# Redesigning a minibinder for a bacterial NAD(P)-binding domain-containing protein

The target is a bacterial NAD(P)-binding domain-containing protein: MSKFVITGAAGNVSKPLTEILLSKGHKVTVVGRNPANLTQLVKQGATAAIGDLADAEFLSRTFKGADGVYLMLPPSWDKPDLKKLGTDLGKVFTTAIRAAQIKNVVFLSSYGAHRLHDAGAISGMGLTEVELNTLEGVNVLHLRAGYFYTNLLLSINLIKEQGIMGNMFNIPAGTFTVVDPNDIAVAAADALIHQNFKGHSFQYVVSDESGTDEIAFVIGREIGIPDLKWVKFPAADLKNVLLKYGFEQGAANDYVEMFTTLDSGLLFEDYVAGGHKASGTSIEQFAKTFAKAYKQI

The starting binder is: DEVEKLKKIVEKMQSGDENLEELIVEFAKVFNRYIDEHPDDDHVKKLIKLLIDLQLASPDDMPEIFEYVLEVLEEIEEKREKK

Modelled complex:
């Protein structure tokens, strides 16, 4: 029996991760801002810790006595500079980890985090990796997750209204690294339980390798729209939309940079060069889940 | 009333007892109807900003983003009560 602290409230990775750890008889503390989001996990046997991930003193008290911690970055909607945010939160985490004498850390990172300067919001995650890698005598594993399947569910209304899928990028077949959040939770649980990572390392967590046209085809077949297409929207319009709705100019620039670099294929270069292979929930399996949600609405 | 429907959907998300993917889709449908009716409302702009951030953020960010959404929906209701 080990003790773990899981940040990220009851999110799509943090919830199944907590459930796995509890089912195996471990003690789990779950961190979130709002106790209402943690109620179900507490009913399952978790302990809630209510606080802010930017509060190093709160984190150090919460981490104390844990055998391992799982870290992620909170939402950034109100921040003017997402790269600086990544560095600043990384320093908060390292301060808390040192103060609590934690020896094992799993961090939810991203594909493309190797690009510290030109991948926008993803570079922010890479800068958090850089800060965590300053920890001496601490085993740190960065889970570089692919593009989340659950983000595709946001296209359901677009399909129903316009008969298309789309985003500000178009990715060729075989290069789009996609992931089911449950596959990330399994990888994180395995790492926390077995603690067989030493020093500072990273691992890609990718469920399938696909393409945006292939995703539209597979999903279209499952929902009865065999000609469903993926459409790339102009990236130039994104910045204006973000500024219109009150995003800071620096954050808007970071998001445009992220999508531009994603569209160019540069976010996948390290994954491809390393010969990594996908393992987990296929896009075909996810399309069945997508179709179920699509038909219920 | 779309505001009340949106609050109920968020509360169901917080309970964790129902399928999150289906709730996200239902929220988007009701929300799109609401914003078509109130395009110039400052609270609507806050809600749109939060939903843009949801599309840009990790799925682990969803509970916190919907906490902010609930706060804005409650502000809308408070404004109605002061009329």
């Amino acid at each position: 029996m080990s003790k773990f602290v899981i940040t990220g409230a009851a999110g799509n990775v943090s919830k199944p991760l907590t459930e796995i750890l509890l089912s195996k008889g471990h003690k789990v503390t779950v961190v979130g801002r709002n106790p209402a989001n943690l109620t179900q996990l507490v009913k399952q046997g978790a302990t809630a810790a209510i606080g802010d991930l930017a509060d190093a003193e709160f984190l150090s008290r919460t981490f104390k006595g844990a055998d391992g911690v799982y870290l992620m970055l909170p939402p950034s909607w109100d921040k003017p500079d997402l790269k600086k945010l990544g560095t600043d939160l990384g320093k908060v985490f390292t301060t808390a980890i040192r103060a609590a004498q934690i020896k094992n850390v799993v961090f939810l990172s991203s594909y493309g985090a190797h690009r510290l300067h030109d991948a926008g919001a993803i570079s922010g995650m890479g800068l958090t990796e850089v800060e965590l890698n300053t920890l001496e005598g601490v085993n740190v594993l960065h889970l570089r997750a692919g593009y989340f399947y659950t983000n595709l569910l946001l296209s359901i209304n677009l399909i129903k209204e316009q008969g298309i899928m789309g985003n500000m990028f178009n990715i060729p077949a075989g290069t789009f690294t996609v992931v089911d959040p449950n596959d990330i939770a399994v990888a994180a649980a395995d790492a926390l339980i077995h603690q067989n990572f030493k020093g500072h390392s990273f691992q890609y967590v990718v469920s399938d390798e696909s393409g945006t046209d292939e995703i539209a085809f597979v999903i279209g077949r499952e929902i009865g729209i065999p000609d469903l297409k993926w459409v790339k929207f102009p990236a130039a319009d994104l910045k204006n939309v973000l500024l219109k709705y009150g995003f800071e100019q620096g954050a808007a620039n970071d998001y445009v940079e992220m999508f531009t670099t994603l569209d160019s294929g540069l976010l996948f270069e390290d994954y491809v060069a390393g010969g990594h292979k996908a393992s987990g929930t296929s896009i075909e399996q996810f399309a069945k889940t997508f179709a179920k949600a699509y038909k219920q609405i | 009333d779309e505001v009340e429907k949106l609050k109920k959907i968020v509360e169901k998300m917080q309970s964790g007892d129902e399928n999150l993917e289906e709730l996200i889709v239902e929220f988007a449908k009701v929300f799109n109807r609401y914003i078509d009716e109130h395009p110039d409302d400052d609270h609507v702009k806050k809600l749109i900003k939060l939903l843009i951030d949801l599309q840009l953020a990790s799925p682990d960010d969803m509970p916190e983003i919907f906490e902010y959404v609930l706060e804005v929906l409650e502000e809308i209701e408070e404004k109605r009560e002061k009329k």

Every structure and outcome here is a computed prediction, not a measurement.

## Q55K+Y68K

Should Q55K+Y68K go into affinity maturation? No; it is predicted to undermine binding badly. In the starting binder, Q55 rests against target L154, and Y68 against target R33 and W77. The variant has no reliable pose. Trading an aromatic ring for a positive charge beside R33 may hurt, but either lysine could be responsible.

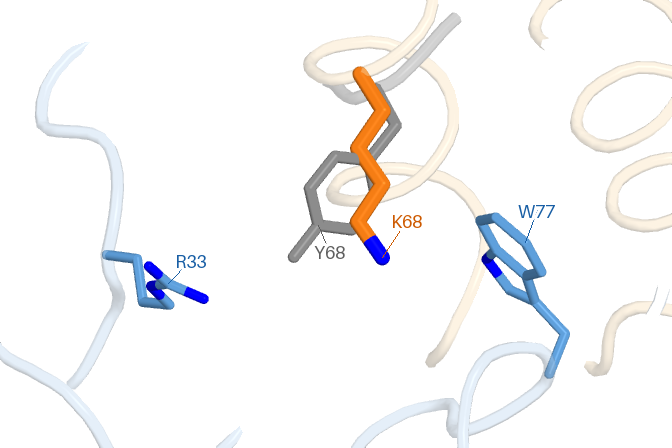
Y68K beside target R33 and W77, with the old side chain gray, the new one orange and target residues blue. Here and below, any dashes link polar atoms that lie close in one sampled model; the description keeps to bonds found in a majority of the models.

## E21S+A28K+L56N

Does E21S+A28K+L56N bind more tightly than the running best? No; predicted binding is far weaker, and the model cannot place the binder with confidence. Binder E21 lies against target L153, A28 grazes N157, and L56 sits on Y255 and F259. Polar asparagine probably suits that aromatic patch poorly, though its effect is not isolated.

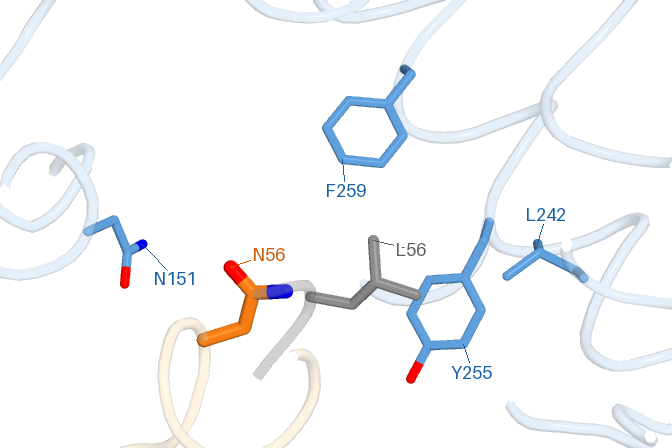
L56N, laid onto the earlier pose, among target L242, Y255 and F259.

## D17Y+L56V+D60L

Does D17Y+L56V+D60L outperform the running best? No, it underperforms in the prediction, with an uncertain pose. Binder D17 only brushes target Q40, while D60 hydrogen-bonds to the backbone of target N12, V13 and S14. Leucine's side chain cannot make such bonds, and valine shortens the reach at 56. Either loss might matter.

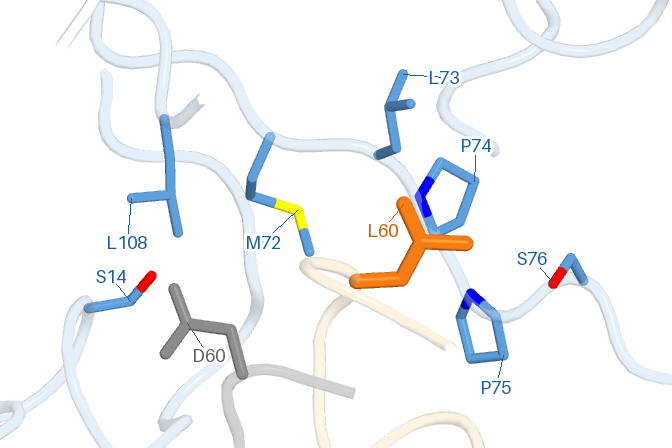
D60L, laid onto the earlier pose, near target S14, M72 and P75.

## P63S+E67F

Is P63S+E67F predicted to bind more strongly? No, it appears weaker, and no dependable pose emerges. On the binder's fourth helix, P63 touches target G11, while E67 forms a salt bridge with R33 and a hydrogen bond with N37. Phenylalanine can supply neither, a plausible cost on this polar surface.

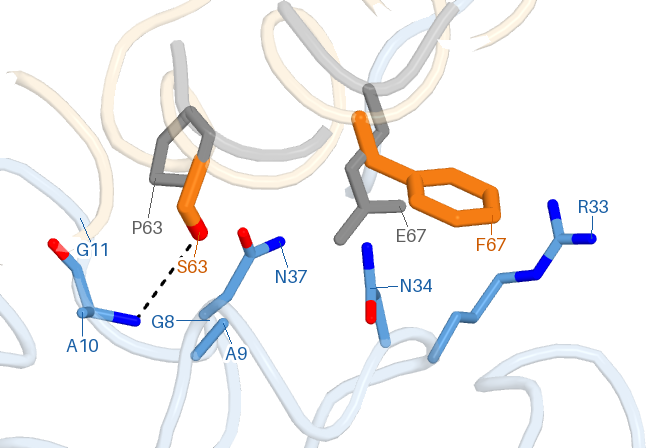
P63S+E67F near target G11, R33, N34 and N37.

## D53W+S58G

Does D53W+S58G make the binder less effective? No, it is predicted to be more effective and becomes the running best. On the third helix, D53 touches target W77 and hydrogen-bonds to Y255. Tryptophan gives up that bond but covers both P75 and W77, rings that likely favor an aromatic neighbor. Loop position 58 only skims the target before and after, although glycine may help the loop settle.

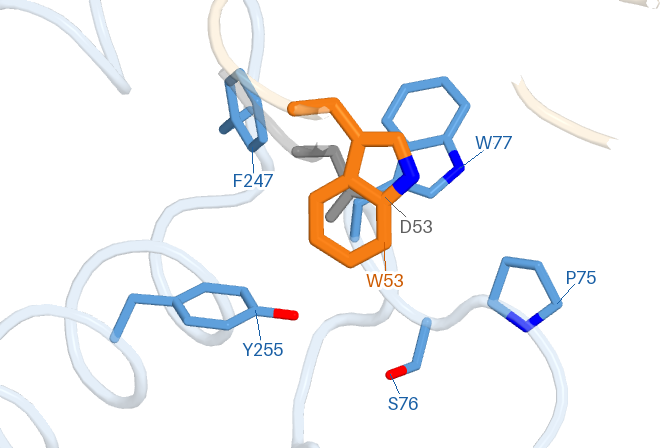
D53W among target P75, W77 and Y255.

## E21Y+A28E

Should E21Y+A28E go forward? Yes; it seems to boost predicted binding, so both changes stay. On the second helix, E21 touches target L153 and T289. Tyrosine spreads over T150, L153 and L154 and hydrogen-bonds to N12, suiting a greasy patch with a polar edge. Binder E28 also hydrogen-bonds to target N157, which alanine hardly reached. Both may contribute.

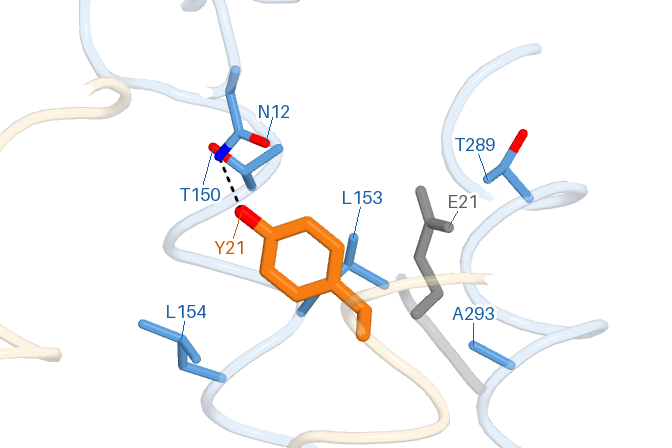
E21Y beside target N12, T150, L153 and L154.

## K45P+E64I

Does K45P+E64I bind more tightly than the running best? No; modelled binding is weaker. Binder I64 still contacts target R33 and P75 but loses glutamate's salt bridge to R33. Position 45 grazes target Y245 either way, yet proline could disturb the third helix.

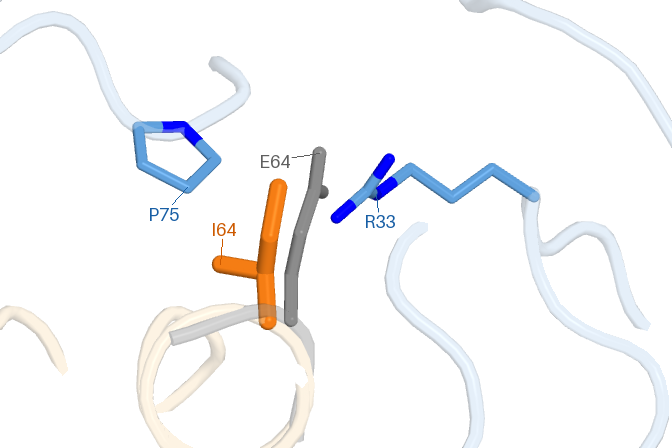
E64I beside target R33 and P75.

## L6M+D60Y

Does L6M+D60Y outperform the running best? No, they are predicted to perform alike, and neither change is kept. Binder position 6 makes no lasting target contact. Y60 abandons aspartate's hydrogen bonds around target N12 to S14 and leans on M125, while binder W53 gains bonds to target S76 and Y255. These gains may offset the loss, so D60 looks replaceable.

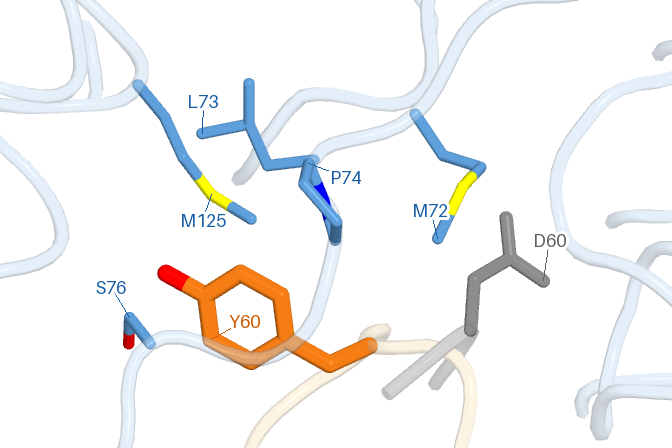
D60Y near target M72 and M125, with the old binder laid onto the new pose.

## Q14R+E22V

Is Q14R+E22V predicted to bind more strongly? Yes, and it becomes the running best. Where binder Q14 barely reaches the target, the longer arginine meets A36 and hydrogen-bonds to N37. Binder V22 keeps glutamate's contacts with target A293 and Q296 and adds I297, a natural partner for a nonpolar side chain. The credit cannot be divided.

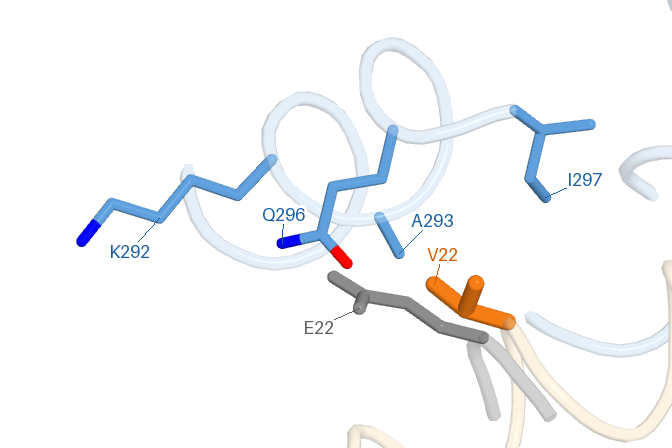
E22V against target A293, Q296 and I297.

## D61R+E64D

Does D61R+E64D make the binder less effective? Yes, by prediction. Binder R61 exchanges aspartate's contact with target P75 for a hydrogen bond to the L73 backbone. D64 keeps its charge but no longer reaches target R33. As with I64, the salt bridge disappears, suggesting that length matters along with charge.

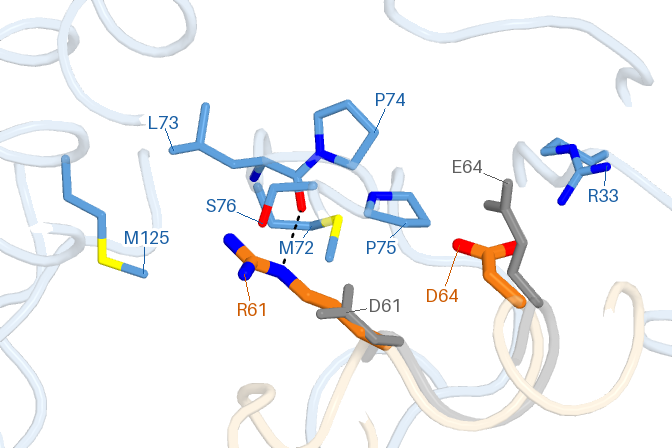
D61R+E64D near target R33, L73 and P75.

## W53Y+Q55T+P63M

Should W53Y+Q55T+P63M go forward? Yes; it is expected to improve binding, and all three changes stay. Binder Y53 retains target P75 and W77, adds F247 and Y255, and hydrogen-bonds to the S76 backbone. T55 withdraws from target L154, and M63 keeps N37 while losing A9 and G11. Tyrosine's fuller fit is the likeliest explanation, though it is not tested alone.

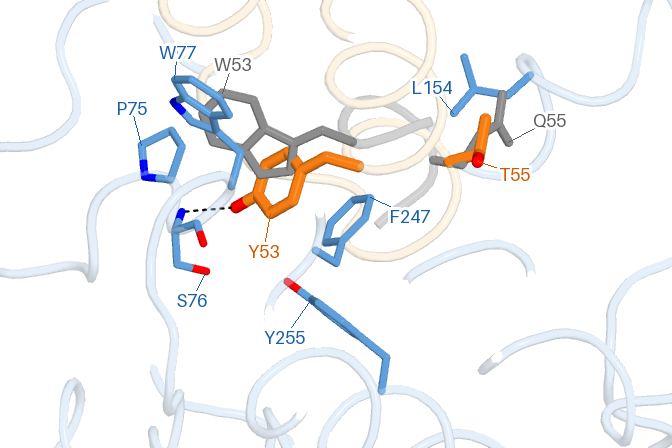
W53Y+Q55T with target S76, W77, L154, F247 and Y255.

## V10A+M63D

Does V10A+M63D bind more tightly than the running best? No; computed binding is weaker. Binder position 10 has no steady target contact. Where M63 simply rests on target N37, aspartate hydrogen-bonds to it and to the R33 and N34 backbone. Elsewhere, binder K29 and K46 lose target N157 and W77. Burying a charge may cost more than the new bonds return.

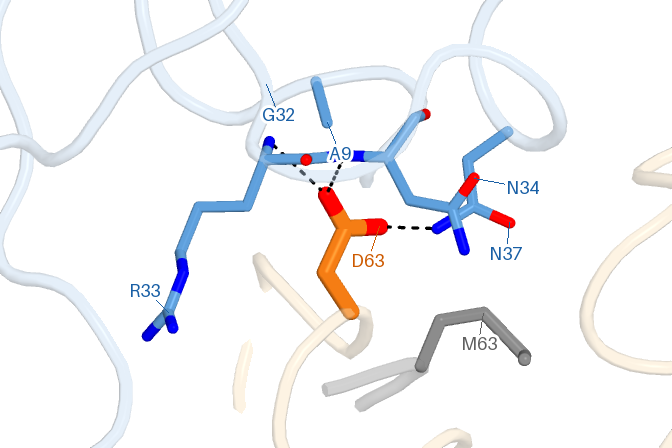
M63D near target R33, N34 and N37, with the old binder laid onto the new pose.

## Y53W+L56M+M63D

Does Y53W+L56M+M63D outperform the running best? No, it is predicted to fall far short, and the pose shifts. Of tyrosine's target partners, binder W53 keeps only W77. M56 trades target L242 and F259 for W77 and F247, while D63 leaves N37 to bond with N34. The central packing seems disrupted, with no single clear culprit.

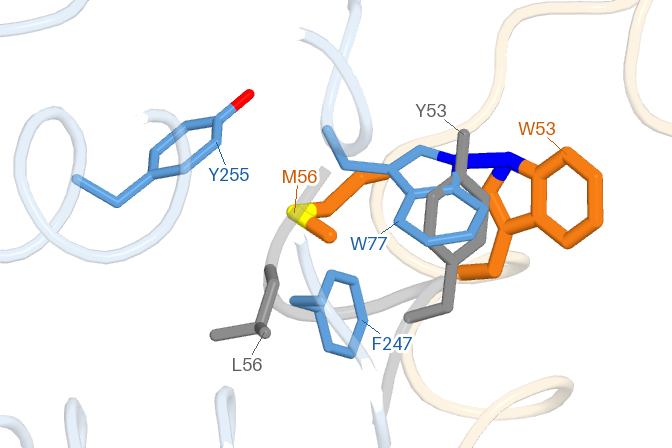
L56M+Y53W near target W77, F247 and Y255, with the old binder laid onto the new pose.

## L56M+M63D

Is L56M+M63D predicted to bind more strongly? No, it appears far weaker, even with Y53 retained. Binder M56 keeps leucine's target partners L242, Y255 and F259 and adds F247, while D63 bonds to N37 and the R33 backbone. These contacts do not explain the drop. Since it exceeds that of V10A+M63D, methionine may fit less well than leucine.

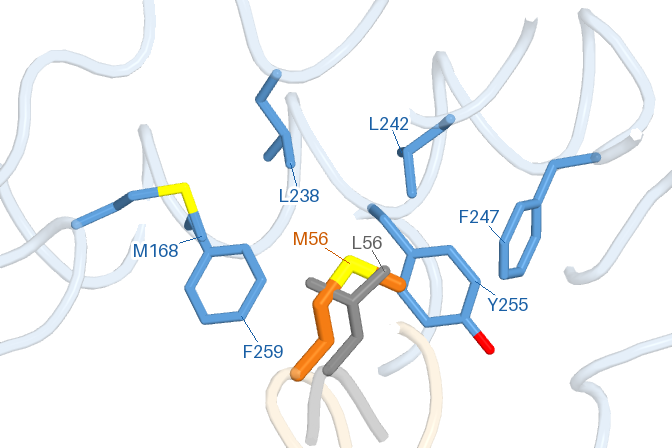
L56M among target L242, F247, Y255 and F259.

## N19I+I48F+K49E

Does N19I+I48F+K49E make the binder less effective? Yes, much less, according to the prediction. Binder position 19 stays marginal, and F48 extends from target Y245 onto V241, L242 and F247. E49 loses lysine's contact with Y245 and its hydrogen bond to the G246 backbone. Glutamate cannot donate that bond, which may explain the decline, though phenylalanine could also crowd the site.

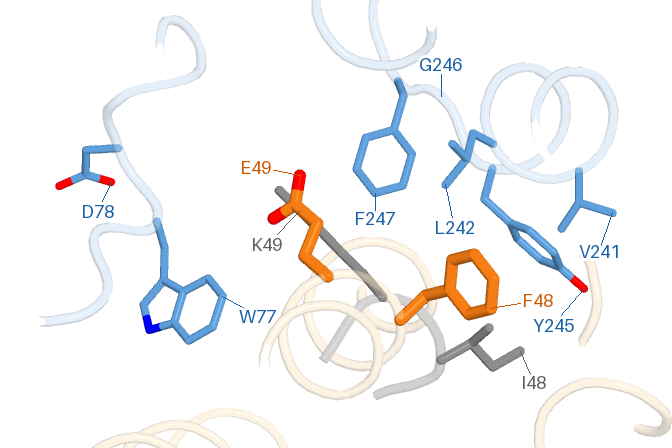
K49E+I48F near target W77, Y245, G246 and F247.

## What this target wants

The best design overall carries Q14R+E21Y+E22V+A28E+D53Y+Q55T+S58G+P63M. It has a confidently modelled interface and is predicted to bind far better than the start.

Its sequence is: DEVEKLKKIVEKMRSGDENLYVLIVEFEKVFNRYIDEHPDDDHVKKLIKLLIYLTLAGPDDMMEIFEYVLEVLEEIEEKREKK

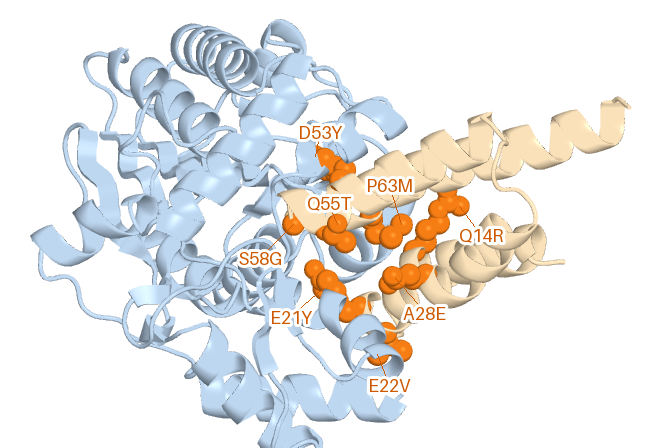
The final complex, with the target pale blue, the binder pale orange and the changed side chains as orange spheres.

Because changes come in groups, each preference is an inference. On the binder's third helix, the predictions favor tyrosine at 53 against target P75, W77 and Y255, leucine at 56 against L242 and F259, and lysine at 49 for the G246 backbone. On the second helix, they favor tyrosine at 21 over target L153 and L154, a small nonpolar residue at 22 beside I297, and a hydrogen-bonding partner for N157 at 28.

Around target R33 and N37, they favor keeping binder E64, E67 and Y68. Binder D60 bonds to the target backbone at N12 and V13, though a tyrosine variant does about as well. The predictions disfavor aspartate at binder position 63, replacing L56, reversing the charge at 49, and shortening or neutralizing E64.